# A helical minibinder against ribosomal protein eL20

The starting design is a 73-residue helical minibinder set against large ribosomal subunit protein eL20 from an unclassified Candidatus Bathyarchaeota archaeon.

Target sequence: MESSGSPSPRGGELSEVKLYRIKGEIRKPQLLEPMRFEKEIPATRLRDALEKIYCDLGSRHRAKRFQIKILEVEEIERGENL

Starting binder: PPYSKEELEDIAYLFGRAAGIEPDDPAMRRFLRLARSLAGAPPAEIRAALKEFLKKYPGASEIPEKLWDLFFN

Modelled complex:
Amino acid sequence: MESSGSPSPRGGELSEVKLYRIKGEIRKPQLLEPMRFEKEIPATRLRDALEKIYCDLGSRHRAKRFQIKILEVEEIERGENL
Amino acid sequence: PPYSKEELEDIAYLFGRAAGIEPDDPAMRRFLRLARSLAGAPPAEIRAALKEFLKKYPGASEIPEKLWDLFFN
Repeated sequence: MESSGSPSPRGGELSEVKLYRIKGEIRKPQLLEPMRFEKEIPATRLRDALEKIYCDLGSRHRAKRFQIKILEVEEIERGENL
Repeated sequence: PPYSKEELEDIAYLFGRAAGIEPDDPAMRRFLRLARSLAGAPPAEIRAALKEFLKKYPGASEIPEKLWDLFFN
């Protein structure tokens, strides 16, 4: 009996810090218009960038998680040097 | 190019949190496992499966359709 080959390992790559651009809105009952935000967050994974955003907005703006609407997420390469 | 399992897991984390699933909720782990199992599937199929899982969470209806389109279009 023969089994198919196992998936290969990733070759030992290390996680890199990436830059995530996250845009969204904070919606509160007392606001006539949603408050927009845009932040660029260094993190190794998207989930880490998200938790940083939730924490920051919760502390800075007293925004509850259901009031925070993520509209756009982008992974930014460390750009070409200028 | 199709998402890797890790990429899809992180994208699903975004949608799970937006739907109201706490980071330490066992449901989040089940959701992320579902997402990993869909790696390689067509984007529309992934989107449908993730939406079906999240349907029972009230916050899911408030997730902008633009966000779904951003990752699964």

The binder's first helix supplies most of the interface. Its Glu9 and Asp10 form salt bridges with target Arg47, and Asp10 also pairs with target Arg45. Binder Tyr13 and Arg17 engage target Glu51, while binder Leu14 rests on target Leu50 and Ile70. From the fifth helix, binder Leu70 and Phe71 meet Val73 on a target strand.

All structures and binding outcomes here are computed, and none has been checked by experiment.

## Leucine 67 to valine and leucine 70 to valine

Predicted binding is much weaker with this pair. In the starting design, binder Leu67 grazes the target strand and Leu70 lies against target Val73. The shorter valines, which also favor helices less, may undermine this edge, but the design has no reliable pose to inspect. The start remains the running best.

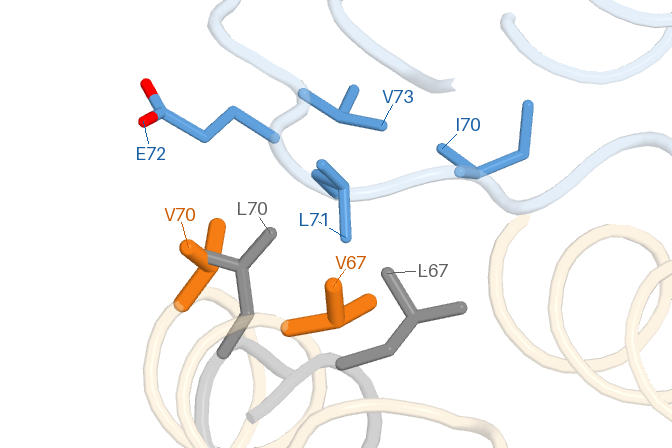
Leucines 67 and 70 to valine beside target Ile70, Leu71, Glu72 and Val73, with old side chains gray, new ones orange and target residues blue. Dashes in these pictures mark polar contacts in a single prediction; some don't hold up in repeat predictions, and the text doesn't count them.

## Leucine 32 to glutamate and lysine 66 to arginine

The modelled interface improves. In the binder's second helix, Glu32 forms a salt bridge with target Arg47, which leucine only brushed. In the fifth, Arg66 pairs with target Glu72, where lysine had no lasting partner.

Meanwhile, binder Glu9 releases target Arg47, binder Arg29 moves near that like charge, and binder Leu70 leaves target Val73. The new charge pairs plausibly outweigh these costs, though neither mutation can be credited alone. Both are carried forward.

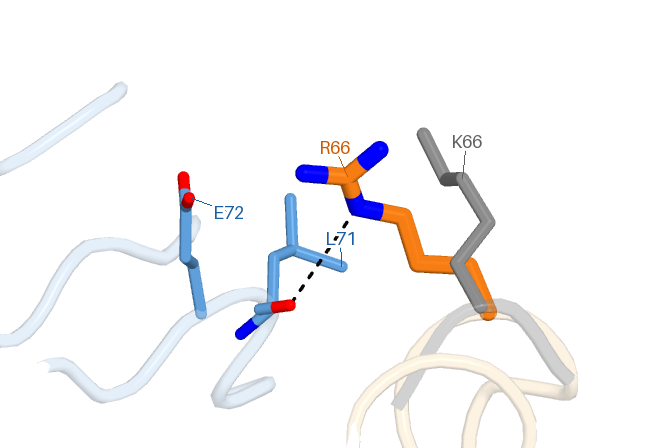
Lysine 66 to arginine, with target Leu71 and Glu72.

## Isoleucine 11 to tryptophan

Predicted binding is essentially unchanged. Ile11, in the binder's first helix, has no steady contact with the target, and even the large indole only skims target Leu46. The added bulk apparently buries little, and isoleucine stays.

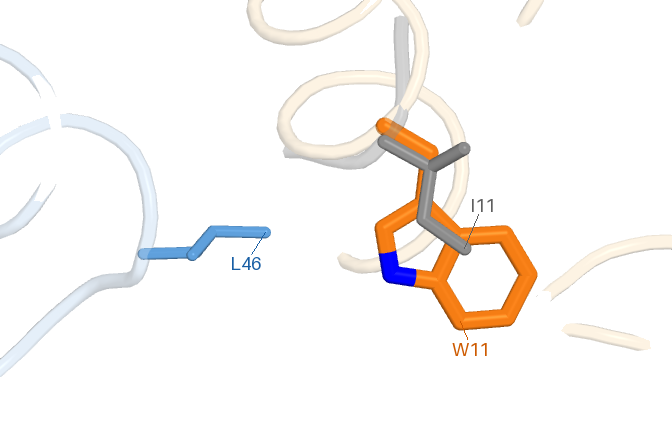
Isoleucine 11 to tryptophan, near target Leu46.

## Arginine 66 to isoleucine

The modelled interface deteriorates sharply. Isoleucine cannot reproduce the salt bridge from binder Arg66 to target Glu72, and no dependable pose emerges. Since the starting design docks without that bridge, placing a hydrophobic, β-branched residue at this helical site may carry its own cost. Arginine is retained.

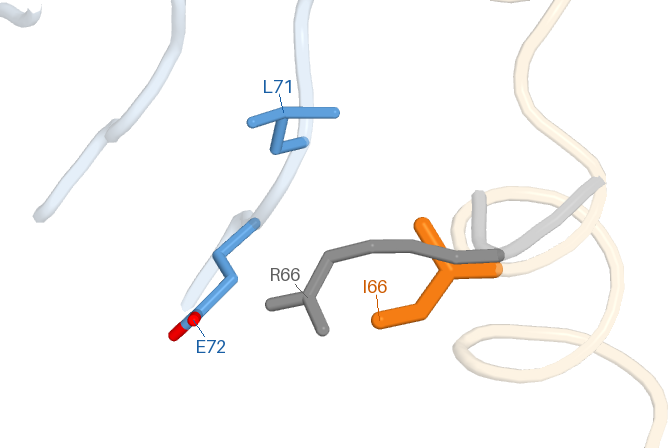
Arginine 66 to isoleucine, with target Leu71 and Glu72.

## Arginine 17 to tyrosine and glutamate 22 to aspartate

This design has much weaker predicted binding. Binder Tyr17 lies against target Tyr54 and Arg65 but gives up arginine's salt bridge to target Glu51. Binder loop residue 22 has no steady target contact in either the running best or this design. The visible change is therefore at position 17, although the two effects cannot be separated. Neither mutation is kept.

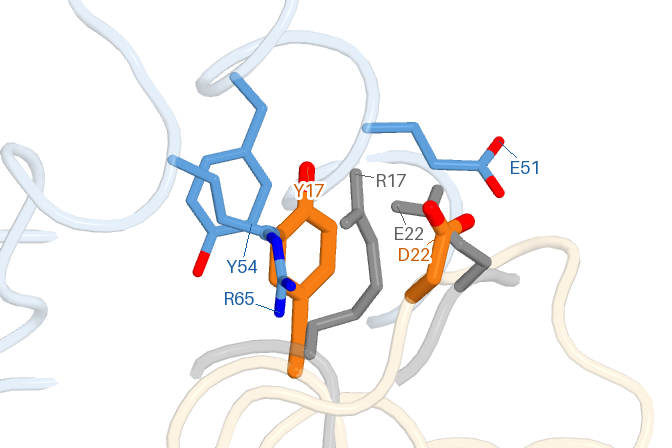
Arginine 17 to tyrosine and glutamate 22 to aspartate, with target Glu51, Tyr54 and Arg65.

## Tyrosine 13 to phenylalanine

Predicted binding is weaker. The binder's ring still rests on target Arg47 and Glu51, but without its hydroxyl it cannot donate a hydrogen bond to the Glu51 carboxylate. With the packing preserved, that bond is the likely reason for the difference. Tyrosine stays.

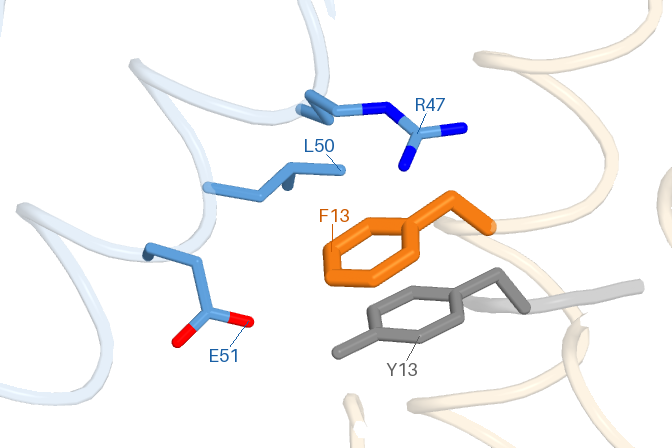
Tyrosine 13 to phenylalanine, beside target Arg47, Leu50 and Glu51.

## Arginine 66 to isoleucine and phenylalanine 71 to leucine

Here the modelled interface deteriorates greatly. The binder loses both the charge that pairs with target Glu72 and the ring that covers target Val73, and it cannot be placed with confidence. Isoleucine at position 66 is already very damaging alone, so this says little about leucine at 71. The running best stands.

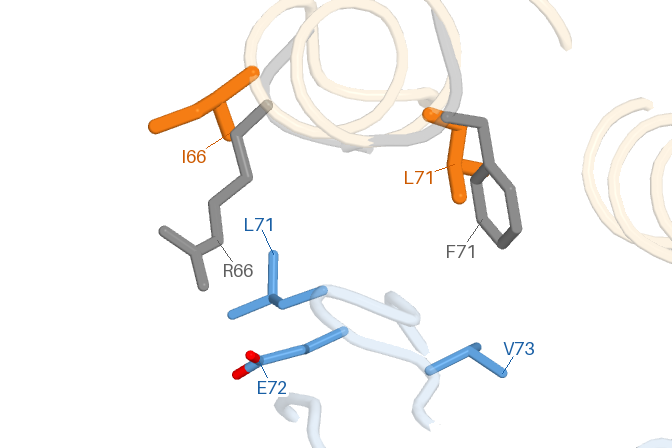
Arginine 66 to isoleucine and phenylalanine 71 to leucine, laid onto the earlier pose beside target Leu71, Glu72 and Val73.

## Leucine 70 to glutamine

Predicted binding is stronger. In the running best, binder Leu70 leans on target Glu72. Glutamine instead lies against target Val73 and hydrogen-bonds to its backbone. An exposed strand can offer unpaired backbone groups that an amide satisfies and a hydrocarbon cannot, which probably explains the gain. Gln70 joins the running best.

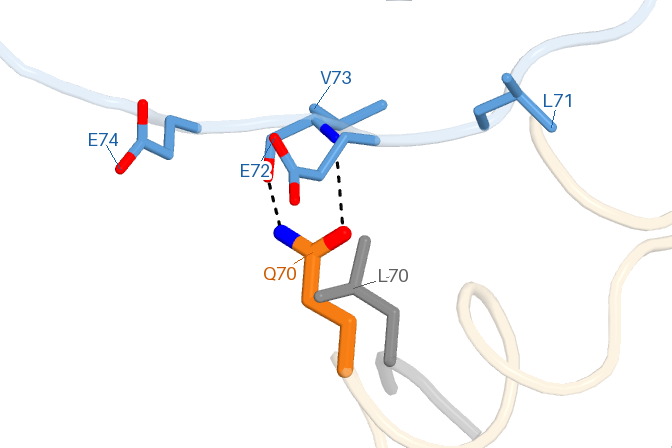
Leucine 70 to glutamine, along target Leu71, Glu72, Val73 and Glu74.

## Arginine 17 to glutamine

The modelled interface holds about level. Binder Gln17 keeps the contact with target Tyr54 and loses the salt bridge to target Glu51. It also replaces a close approach of like charges with a hydrogen bond to target Arg65, which binder Pro23 now touches too. Gains and losses seem to cancel, suggesting that this salt bridge is replaceable. The running best keeps arginine.

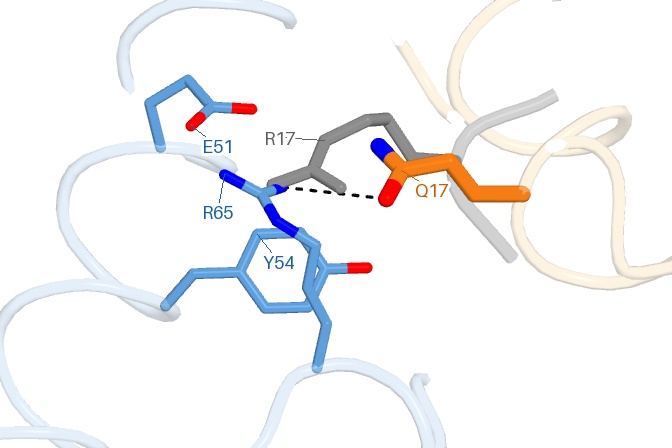
Arginine 17 to glutamine, with target Glu51, Tyr54 and Arg65.

## Aspartate 10 to asparagine and leucine 14 to isoleucine

Much weaker predicted binding follows. Binder Asp10 pairs with target Arg45 and Arg47 and hydrogen-bonds to the backbone of target Leu46, whereas neutral asparagine merely rests against Arg47. Binder residue 14 keeps target Leu50 but trades target Ile70 and Val73 for Leu46. Lost charge pairing and lost reach toward the strand could both contribute. Both mutations are dropped.

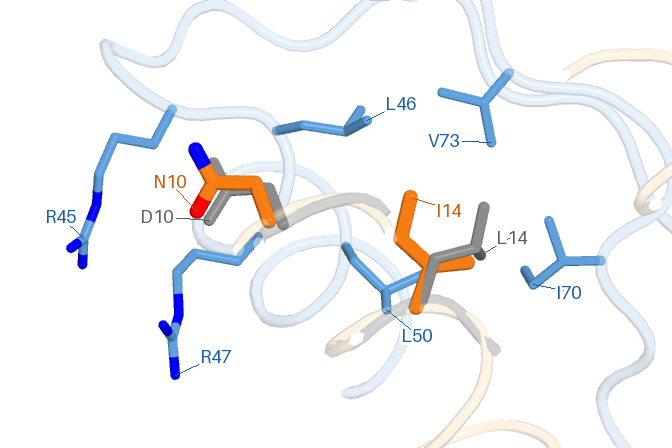
Aspartate 10 to asparagine and leucine 14 to isoleucine, among target Arg45, Leu46, Arg47, Leu50, Ile70 and Val73.

## Aspartate 10 to proline and arginine 17 to lysine

The modelled interface deteriorates severely, leaving no trustworthy pose. Proline removes the carboxylate facing target Arg45 and Arg47 and may distort the binder's first helix. Lysine keeps the charge that paired with target Glu51 but lacks arginine's broad guanidinium. Because position 17 tolerates glutamine, proline is the likelier cause, though it is not tested alone. Neither is adopted.

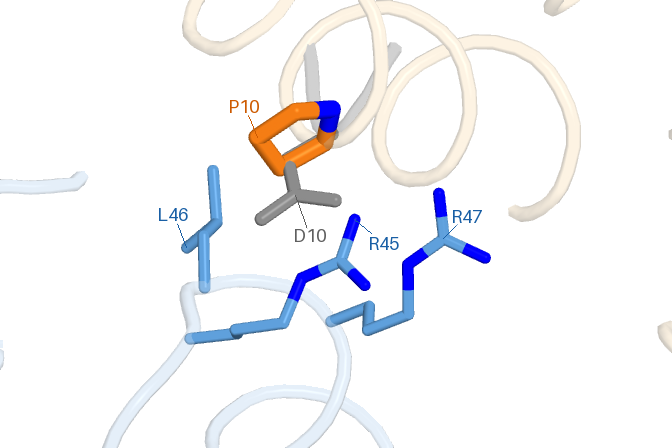
Aspartate 10 to proline, laid onto the earlier pose beside target Arg45, Leu46 and Arg47.

## Alanine 18 to glutamine and proline 64 to serine

Together these give stronger predicted binding. Ala18, in the binder's first helix, scarcely reaches target Tyr54. Glutamine hydrogen-bonds to that tyrosine and to the backbone of target Ile68 and Ile70, while lying against target Lys69 and Ile70. In a binder loop, Ser64 only grazes target Leu71, on which proline rested.

Binder Tyr13 and Arg17 also gain contact with target Leu50, and binder Leu67 with target Ile70, while binder Asp10 slips off target Leu46. The glutamine's hydrogen bonds offer a plausible explanation, but a more flexible loop may also help. Both mutations enter the running best.

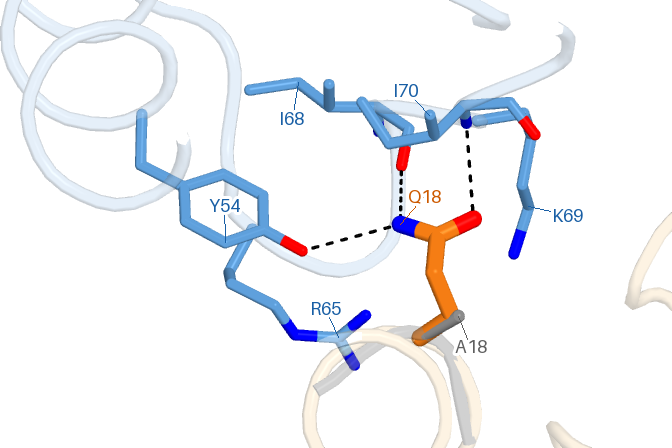
Alanine 18 to glutamine, with target Tyr54, Arg65, Ile68, Lys69 and Ile70.

## Tyrosine 13 to glutamate and leucine 67 to tyrosine

Predicted binding becomes far weaker, and the binder's placement is uncertain. Binder Tyr13 had covered target Arg47, Leu50 and Glu51, so glutamate would remove that ring and set a negative charge beside Glu51. Tyrosine at binder position 67 might crowd target Ile70 and Glu72, where leucine fits. The pair is discarded.

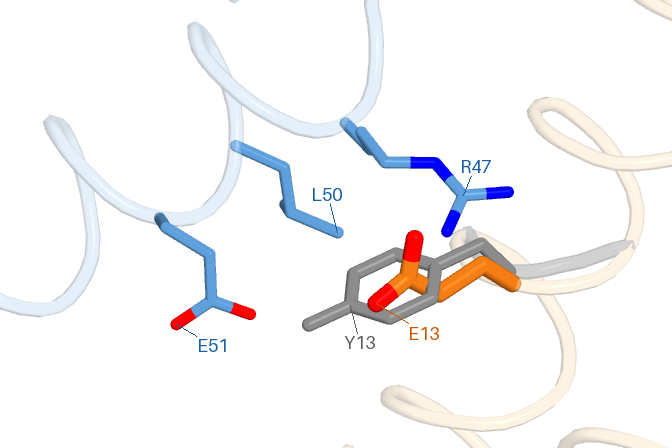
Tyrosine 13 to glutamate, laid onto the earlier pose beside target Arg47, Leu50 and Glu51.

## Tyrosine 13 to arginine and arginine 17 to lysine

The modelled interface deteriorates steeply, with no convincing docked arrangement. Both original binder residues contact target Leu50 and bond to target Glu51. Their replacements could in principle pair with that glutamate, but arginine at position 13 sacrifices aromatic packing and may repel target Arg47. The running best is unchanged.

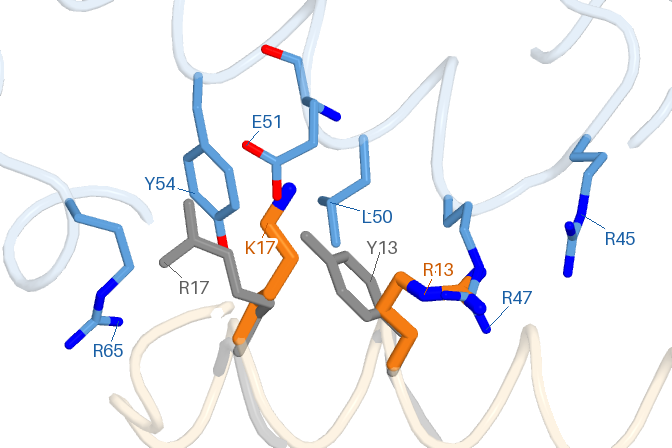
Tyrosine 13 to arginine and arginine 17 to lysine, laid onto the earlier pose near target Arg47, Leu50, Glu51 and Tyr54.

## Arginine 17 to tyrosine and glutamine 18 to alanine

For this pair, predicted binding is much weaker. Binder Tyr17 gains a hydrogen bond to target Arg65 but loses arginine's contacts with target Leu50 and Glu51. Binder Ala18 gives up all of glutamine's hydrogen bonds. Elsewhere, binder Leu67 leaves target Ile70 and binder Arg66 settles against target Glu72. Either mutation could account for the decline, and neither is carried forward.

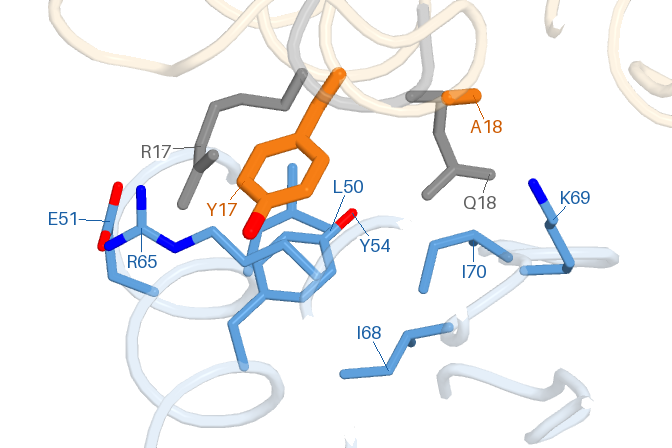
Arginine 17 to tyrosine and glutamine 18 to alanine, with target Glu51, Tyr54, Arg65, Ile68 and Ile70.

## Aspartate 10 to histidine and glutamine 70 to lysine

The modelled interface deteriorates heavily, and no pose is reliable. Histidine lacks the negative charge that binder Asp10 offers target Arg45 and Arg47. Lysine, unlike binder Gln70, cannot accept a hydrogen bond and may suit the backbone of target Val73 less well. Their separate costs are unknown, and both are left out.

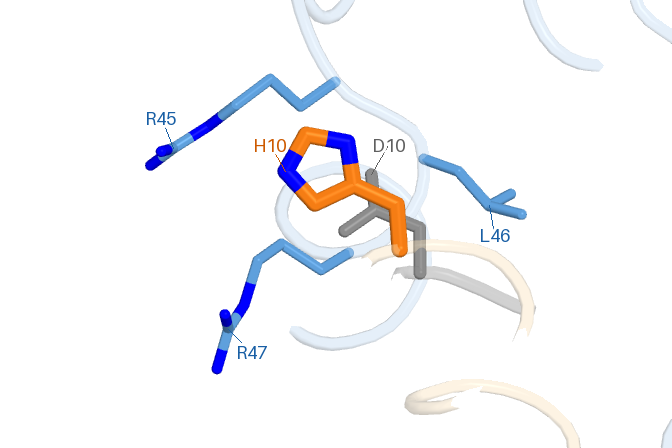
Aspartate 10 to histidine, laid onto the earlier pose beside target Arg45, Leu46 and Arg47.

## The mutations carried forward

The best design overall combines leucine 32 to glutamate, lysine 66 to arginine, leucine 70 to glutamine, alanine 18 to glutamine and proline 64 to serine. Its predicted binding is far stronger than that of the start, and its interface is modelled with confidence.

Final binder: PPYSKEELEDIAYLFGRQAGIEPDDPAMRRFERLARSLAGAPPAEIRAALKEFLKKYPGASEISERLWDQFFN

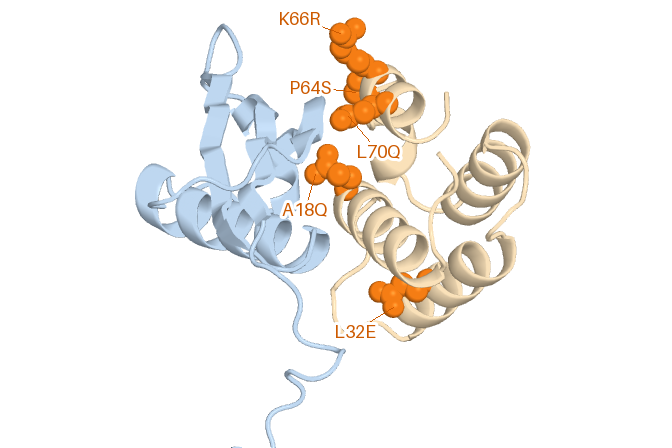
The whole final complex, with the target pale blue, the binder pale orange and side chains that differ from the start as orange spheres.

## What this target wants from a binder

The predictions favor a first helix with an acid at position 10 for target Arg45 and Arg47, and a tyrosine at 13 whose hydroxyl reaches target Glu51. Leucine at 14 covers the hydrophobic patch of target Leu46, Leu50 and Ile70. Position 17 accepts arginine or glutamine, at least with alanine at 18.

Along the target's strands, the favored designs present glutamines at binder positions 18 and 70 to bond with the backbone, supported by hydrophobic binder Leu67 and Phe71. Complementary charges complete the site: binder Glu32 with target Arg47, binder Glu62 with target Lys69, and binder Arg66 with target Glu72.

Single mutations give the clearest support for binder Tyr13, Arg66 and Gln70, and argue against phenylalanine at 13 or isoleucine at 66. With less certainty, because the mutations come in pairs, the predictions disfavor removing the acid at 10, placing a charge at 13, using tyrosine or lysine at 17, and shortening 67 and 70 to valine.